The target is the cyanophage baseplate Pam3 plug gp18 domain-containing protein.

Target sequence: MEYYEISVPDRNDSVMRVNLDGTYYYLRVTWNAYGEFWMLSIYDADMQMKIGMAKLVPGAIWNFYYLNSNGPPGILGVQTDKERIGRQDFVDAVAHLYYLPAEQMGVQ

Starting minibinder: MRKFKPKDSSFEELDDNSKSLFKYIHKNSKEEQVIIILDGDYIYFELNGDYYYYDKEEKKIYDVDDEPVAYIDKDGEVVLIDN

Structure prediction before any mutation:
């Protein structure tokens, strides 16, 4: 099963423009220093928010097809063997923000 | 989806000029993935192998030598500065 890894820099607030199944999205990741966790927001290319202020926890999955949203047809997810995601865990490749394309799920 | 507590709200909404900058990057980037860093009054970004920063207060984009190379006008358009 093939997937794409999305880079999350060791910064308090960053935006990654990525192509997900042929359409560009902005993934904004922010570090909440008070609560010591990462947050994710997703915008389309017109900067309309699709998912807002979701906490990144181990095993989190966003399946936009089931959400009936105008999001990408695949699955965005977080993978790690740790019980929580620390500030450096993405850059240290201990945690992974990944996208599983719709083709890999058997969805047409 | 988890609720966001009010006192954890270091999250700032994107202003209109920042959104215009992102749209400009989208239209002009040849890269599959672009990383943009939001740091207070500054937005740092790479565009096609070159590095820039945007000053939200001045509404100007600078290169790595701190030379202004563009600005965002009143209509939200990125206008290149010729020298």
């Amino acid at each position: 099963m093939e997937y794409y890894e999305i880079s999350v820099p060791d910064r308090n607030d960053s935006v990654m423009r990525v192509n997900l199944d042929g359409t560009y999205y902005y993934l904004r990741v922010t570090w909440n220093a008070y609560g010591e966790f990462w947050m994710l927001s997703i915008y389309d290319a017109d900067m309309q928010m699709k998912i807002g202020m979701a906490k990144l926890v181990p095993g989190a999955i966003w399946n936009f097809y089931y959400l009936n949203s105008n999001g990408p047809p695949g699955i965005l997810g977080v993978q790690t063997d740790k019980e929580r995601i620390g500030r450096q865990d993405f850059v240290d490749a201990v945690a992974h923000l990944y996208y599983l394309p719709a083709e890999q799920m058997g969805v047409q | 989806m988890r609720k966001f507590k009010p006192k954890d709200s270091s999250f700032e909404e994107l202003d209109d000029n920042s959104k215009s900058l992102f749209k400009y990057i989208h239209k002009n980037s040849k890269e599959e993935q672009v990383i943009i860093i939001l740091d207070g009054d500054y937005i740092y970004f790479e565009l096609n192998g070159d590095y820039y920063y945007y000053d939200k207060e001045e509404k100007k984009i600078y290169d790595v030598d701190d030379e202004p190379v563009a600005y965002i006008d009143k209509d939200g358009e990125v206008v290149l500065i010729d020298n």

Every structure and outcome here is a model's prediction rather than an experimental finding.

## Design 1: F11→D/F22→L

Binder loop residue F11 rests against target R28, T30 and M53, while F22, in helix 1, meets target V15, Y26 and M47. Here the pair raises predicted binding and becomes the running best.

D11 only grazes M53. L22 gives up V15 but keeps the other contacts, including a backbone hydrogen bond to Y26, and binder H26 now also leans on target Y26. Neither phenylalanine seems essential, though the lost contacts do not explain the gain.

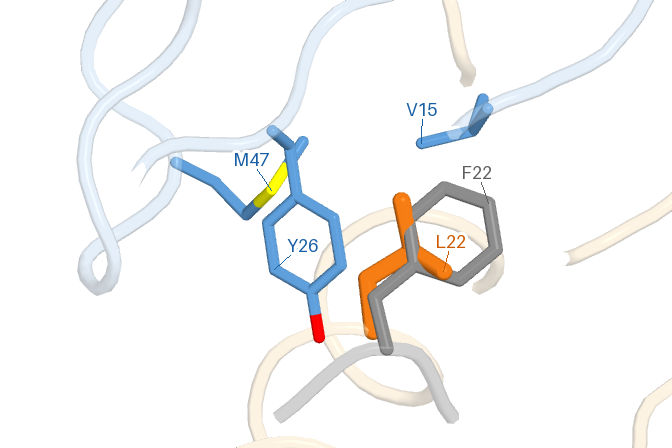
F22→L, with the old side chain gray, the new one orange, and target V15, Y26 and M47 blue. Dashes in these pictures mark polar contacts in a single prediction; the description keeps to bonds found in a majority of the models.

## Design 2: I25→N/E32→M/I35→W

All three binder residues make only light contact: helix residue I25 with target R17 and Y26, loop residue E32 with R17 and Y24, and I35, in strand 1, with P9, V15 and M16. Note that these mutations are expected to weaken the complex greatly.

No reliable binding mode emerges. Lightly contacting residues may still support the binder's own fold.

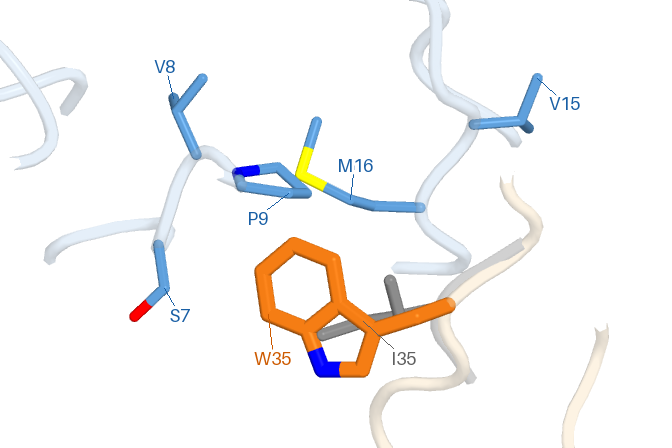
I35→W near target P9, V15 and M16.

## Design 3: V34→W/I36→N

Binder strand residues V34 and I36 pair backbone to backbone with target R17 and V15, respectively. The computational screen predicts much weaker binding.

The pairing shifts: binder I35 now bonds to target V15, and binder I37 to target D13. W34 spreads over a patch including target S7, P9 and M16, N36 meets target R11, and the helix loses contacts with target Y26 and A45. The new contacts apparently cannot make up for the displaced strand.

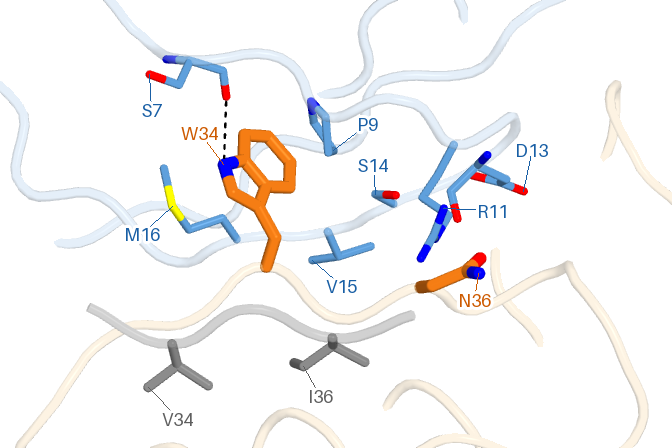
V34→W/I36→N, with the old binder laid onto the new pose, near target S7, P9, R11 and V15.

## Design 4: E12→I/V34→K

Binder loop residue E12 makes a backbone hydrogen bond to target R28, and V34 lies against target R17. The predicted verdict is sharply reduced binding.

The binder cannot be placed with confidence. A lysine beside R17 could cause charge repulsion, though E12→I may also contribute.

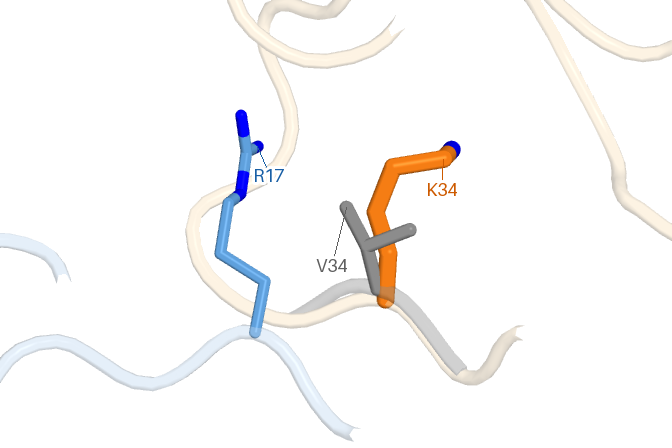
V34→K beside target R17.

## Design 5: K19→V/K23→M/H26→Y

On the binder helix, K19 touches target M47, and K23 touches D46 and M47. Binder H26 hydrogen-bonds to target R17 and Y26 and sits against Y24 and A45. Here the mutations lower predicted binding steeply.

There is no dependable complex to inspect. Tyrosine may be too large to reproduce the histidine's bonds, but its effect is not isolated.

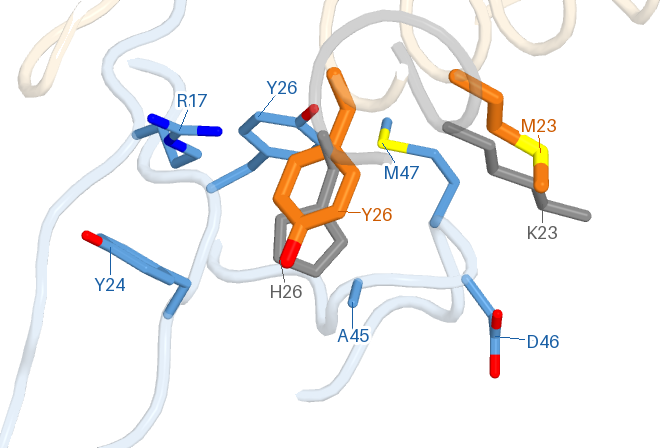
H26→Y and K23→M with target R17, Y24, Y26, D46 and M47.

## Design 6: K19→F/I25→F

Binder helix residue K19 contacts target M47, while I25 skims target R17 and Y26. Note that this pair is expected to leave the complex far weaker.

The binder's placement is uncertain, so contacts offer no explanation. Two added rings might disturb how the helix packs.

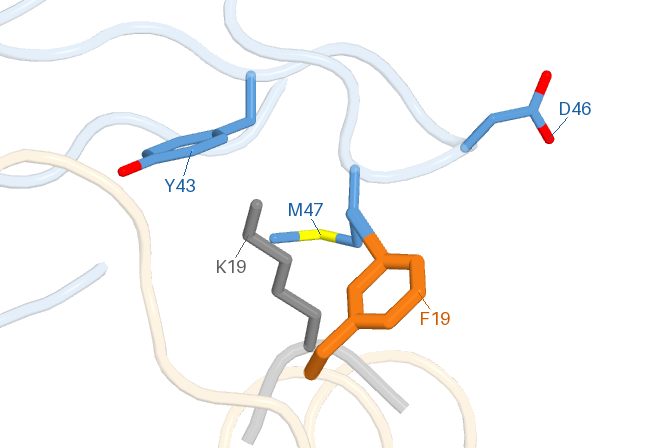
K19→F near target Y43, D46 and M47.

## Design 7: E12→I/K23→L/V34→I

Binder E12 bonds to target R28, K23 lies against target D46 and M47, and V34 pairs with target R17. The screen predicts a large loss of binding.

L23 and I34 keep their partners, but I12 trades the R28 bond for contact with target M53. Binder L22 comes away from target Y26, and binder H26 changes how it bonds to that tyrosine. The cost may lie in these loop and helix rearrangements.

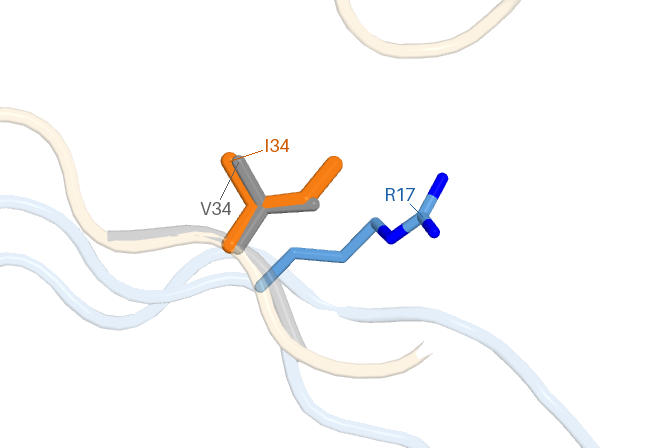
V34→I beside target R17.

## Design 8: K19→M/L22→F/I35→H

Binder K19 and L22 share target M47, with L22 also on Y26, while binder I35 brushes target P9, V15 and M16. The computed verdict is greatly reduced binding.

M19 keeps M47, F22 regains V15, and H35 settles against M16, so the contacts do not explain the drop. Together with design 1, it hints that leucine suits position 22 better than phenylalanine, although neither design isolates that swap.

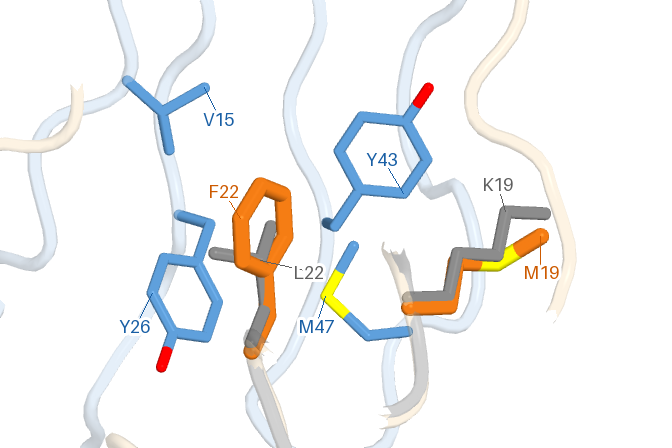
L22→F and K19→M with target V15, Y26, Y43 and M47.

## Design 9: E13→S/E32→D

In the binder's loops, E13 lies against target Y43 and hydrogen-bonds to it, while E32 only brushes target R17 and Y24. Here the pair lowers modelled binding sharply.

S13 loses Y43, D32 stays peripheral, and binder H26 loses its backbone bond to target Y26. Serine is probably too short to do the glutamate's job.

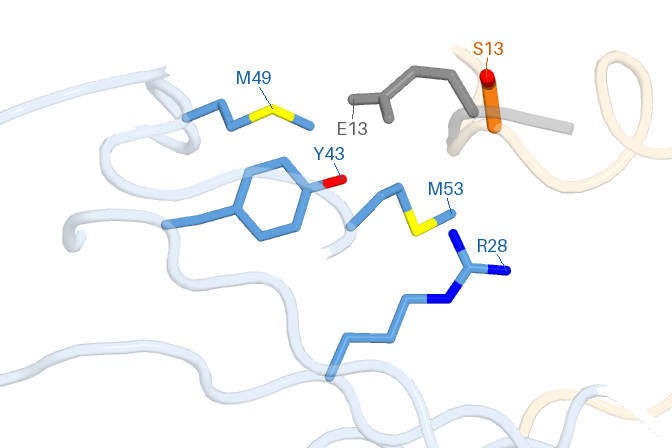
E13→S with target R28, Y43, M49 and M53.

## Design 10: E12→L/L14→Y

Binder E12 bonds to target R28, and L14, in the same loop, rests on R28 and Y43. Note that these mutations are expected to weaken the complex.

L12 now covers target R28, Y43 and M47, and binder D11 gains a salt bridge to R28, but Y14 finds no stable partner. The loop seems to rearrange without fully replacing what it loses.

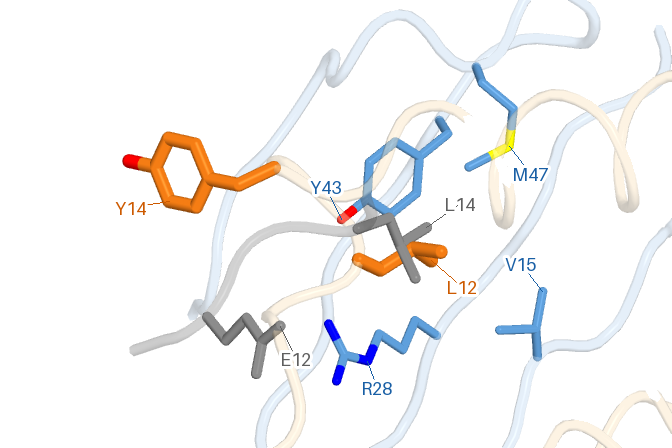
E12→L/L14→Y, with the old binder laid onto the new pose, near target R28, Y43 and M47.

## Design 11: S10→A/V34→T

Binder loop residue S10 grazes target M39, and V34 pairs with target R17. The screen predicts stronger binding, and this design replaces design 1 as the running best.

T34 keeps the pairing, and A10 lightly touches a wider patch including target D13, R28 and M53. Target R17 gains a hydrogen bond with binder S29 while losing its backbone bond with H26. Threonine, valine-sized but polar, may suit the arginine's surroundings, though A10 could share the credit.

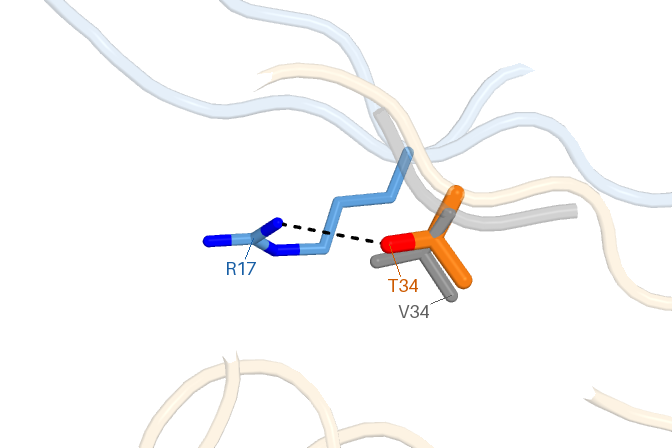
V34→T beside target R17.

## Design 12: A10→S/T34→I

Binder A10 makes glancing contacts around target R28, and T34 lies along target R17. The predicted verdict is reduced binding.

S10 has no lasting contact, and I34 keeps the pairing. Target R17 trades binder S29 for H26 again, and binder I36 leaves target Y26. This fits a preference for a small polar residue at 34, but position 10 changes too.

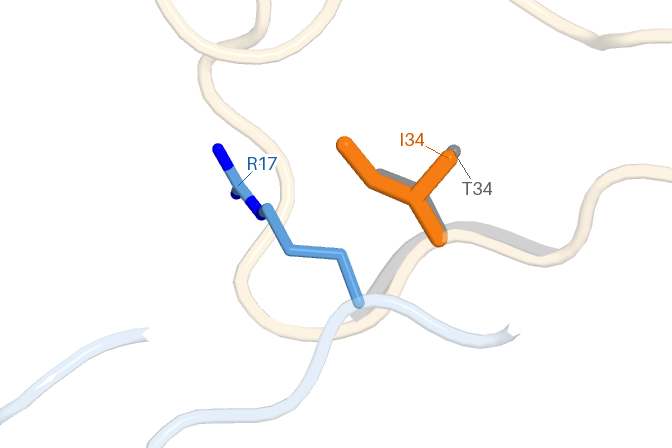
T34→I beside target R17.

## Design 13: E13→L/I35→W

Binder E13 hydrogen-bonds to target Y43, and I35 now rests on target P9. Here the pair lowers predicted binding by a wide margin.

W35 reaches target S7, P9 and M16, but L13 loses Y43, and binder E12 loses its bond to target R28. Leucine's side chain cannot hydrogen-bond, which may loosen the loop. Tryptophan's bulk could also hurt.

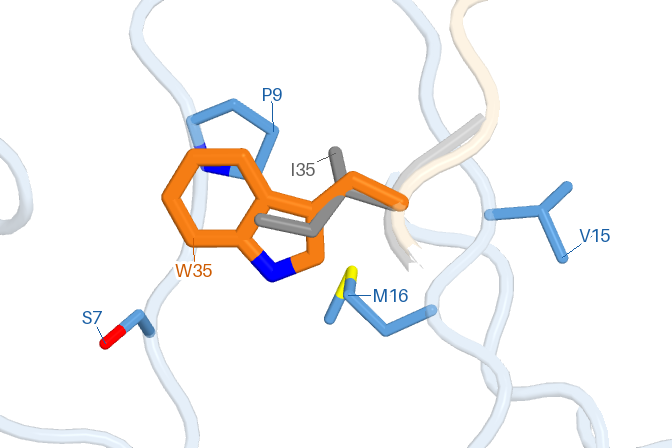
I35→W with target S7, P9, V15 and M16.

## Design 14: F4→S/D11→N/K23→I

Binder loop residue F4 skims target Y34, and D11 skims M39 and M53. Binder K23 contacts target D46 and M47. Note that these mutations are expected to strengthen the complex, and all three join the running best.

S4 makes no consistent contact, N11 grazes M53, and I23 keeps both partners, so the contacts leave the gain unexplained. Isoleucine may suit the nonpolar M47, but methionine and leucine at 23 appear in much poorer designs, so hydrophobicity alone is no guarantee.

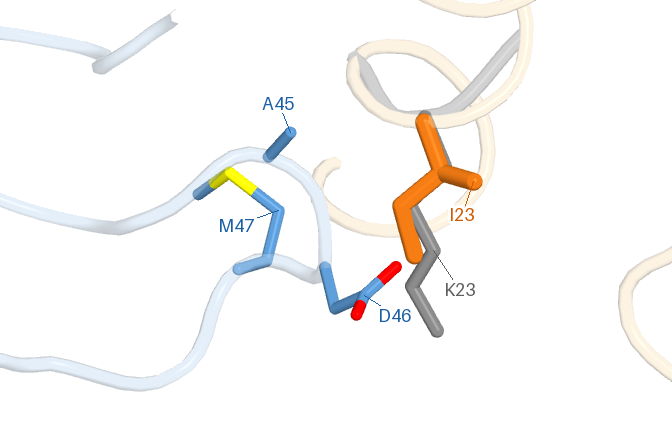
K23→I with target A45, D46 and M47.

## Design 15: N11→Q/E13→D/S29→P

In the binder's loops, N11 grazes target M53, E13 bonds to target Y43, and S29 bonds to target R17. The screen predicts far weaker binding.

Q11 stays marginal. Binder D13 keeps the Y43 bond but lies against target M49 instead. Target R17 loses its hydrogen bonds with binder positions 29 and 26. Proline's lack of a hydroxyl is one likely cause, and aspartate's shorter reach another.

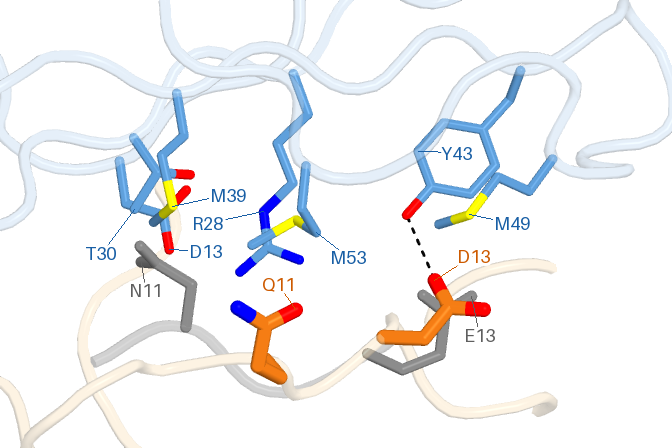
E13→D and N11→Q with target R28, Y43, M49 and M53.

## Design 16: I25→V/L38→M

Binder helix residue I25 brushes target Y26. Strand residue L38 pairs with target D13 and also touches V15 and R28. The computed verdict is much reduced binding.

V25 has no persistent contact, and M38 keeps D13 and V15 but loses R28. Branched leucine may fill this spot better than flexible methionine, or the smaller valine may unsettle the helix.

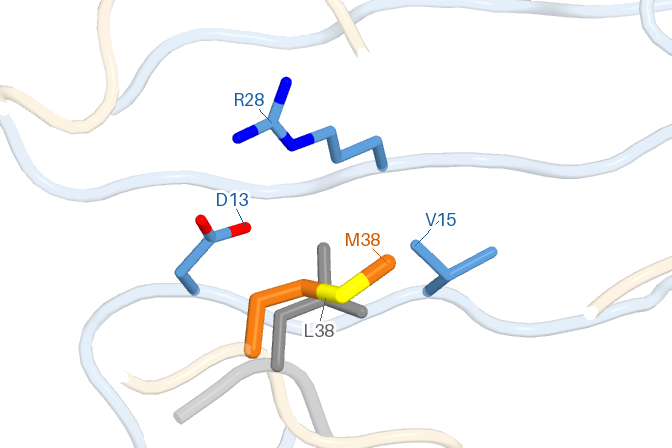
L38→M with target D13, V15 and R28.

## What this target wants

Design 14 is the overall best, with a confidently modelled interface and far better predicted binding than the start. It carries F4→S/S10→A/F11→N/F22→L/K23→I/V34→T.

Final sequence: MRKSKPKDSANEELDDNSKSLLIYIHKNSKEEQTIIILDGDYIYFELNGDYYYYDKEEKKIYDVDDEPVAYIDKDGEVVLIDN

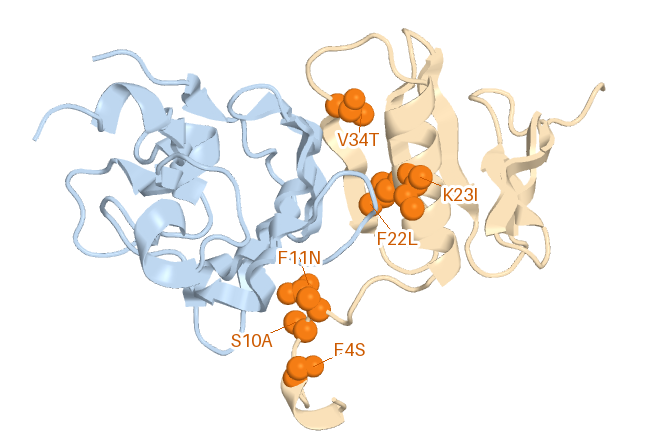
The final complex, with the target pale blue, the binder pale orange, and side chains that differ from the start as orange spheres.

The predictions favor a binder strand whose positions 34, 36 and 38 pair with the backbone of target R17, V15 and D13. They favor a small residue at 34, threonine in the best design, followed by branched aliphatic side chains at 35 to 38.

On the binder helix, they favor leucine at 22 against target Y26 and M47, lysine at 19 and isoleucine at 23 beside M47, and histidine at 26, which joins serine at 29 in hydrogen-bonding to target R17. In the loop before the helix, they favor E12 for target R28, and E13 and L14 for target Y43.

Designs fare worse in the predictions with larger or positive residues at binder position 34, aromatic rings at 14 or 35, proline at 29, or replacements for E12, E13, K19 or I25. Every design changes several residues together, so each single-position preference remains an inference.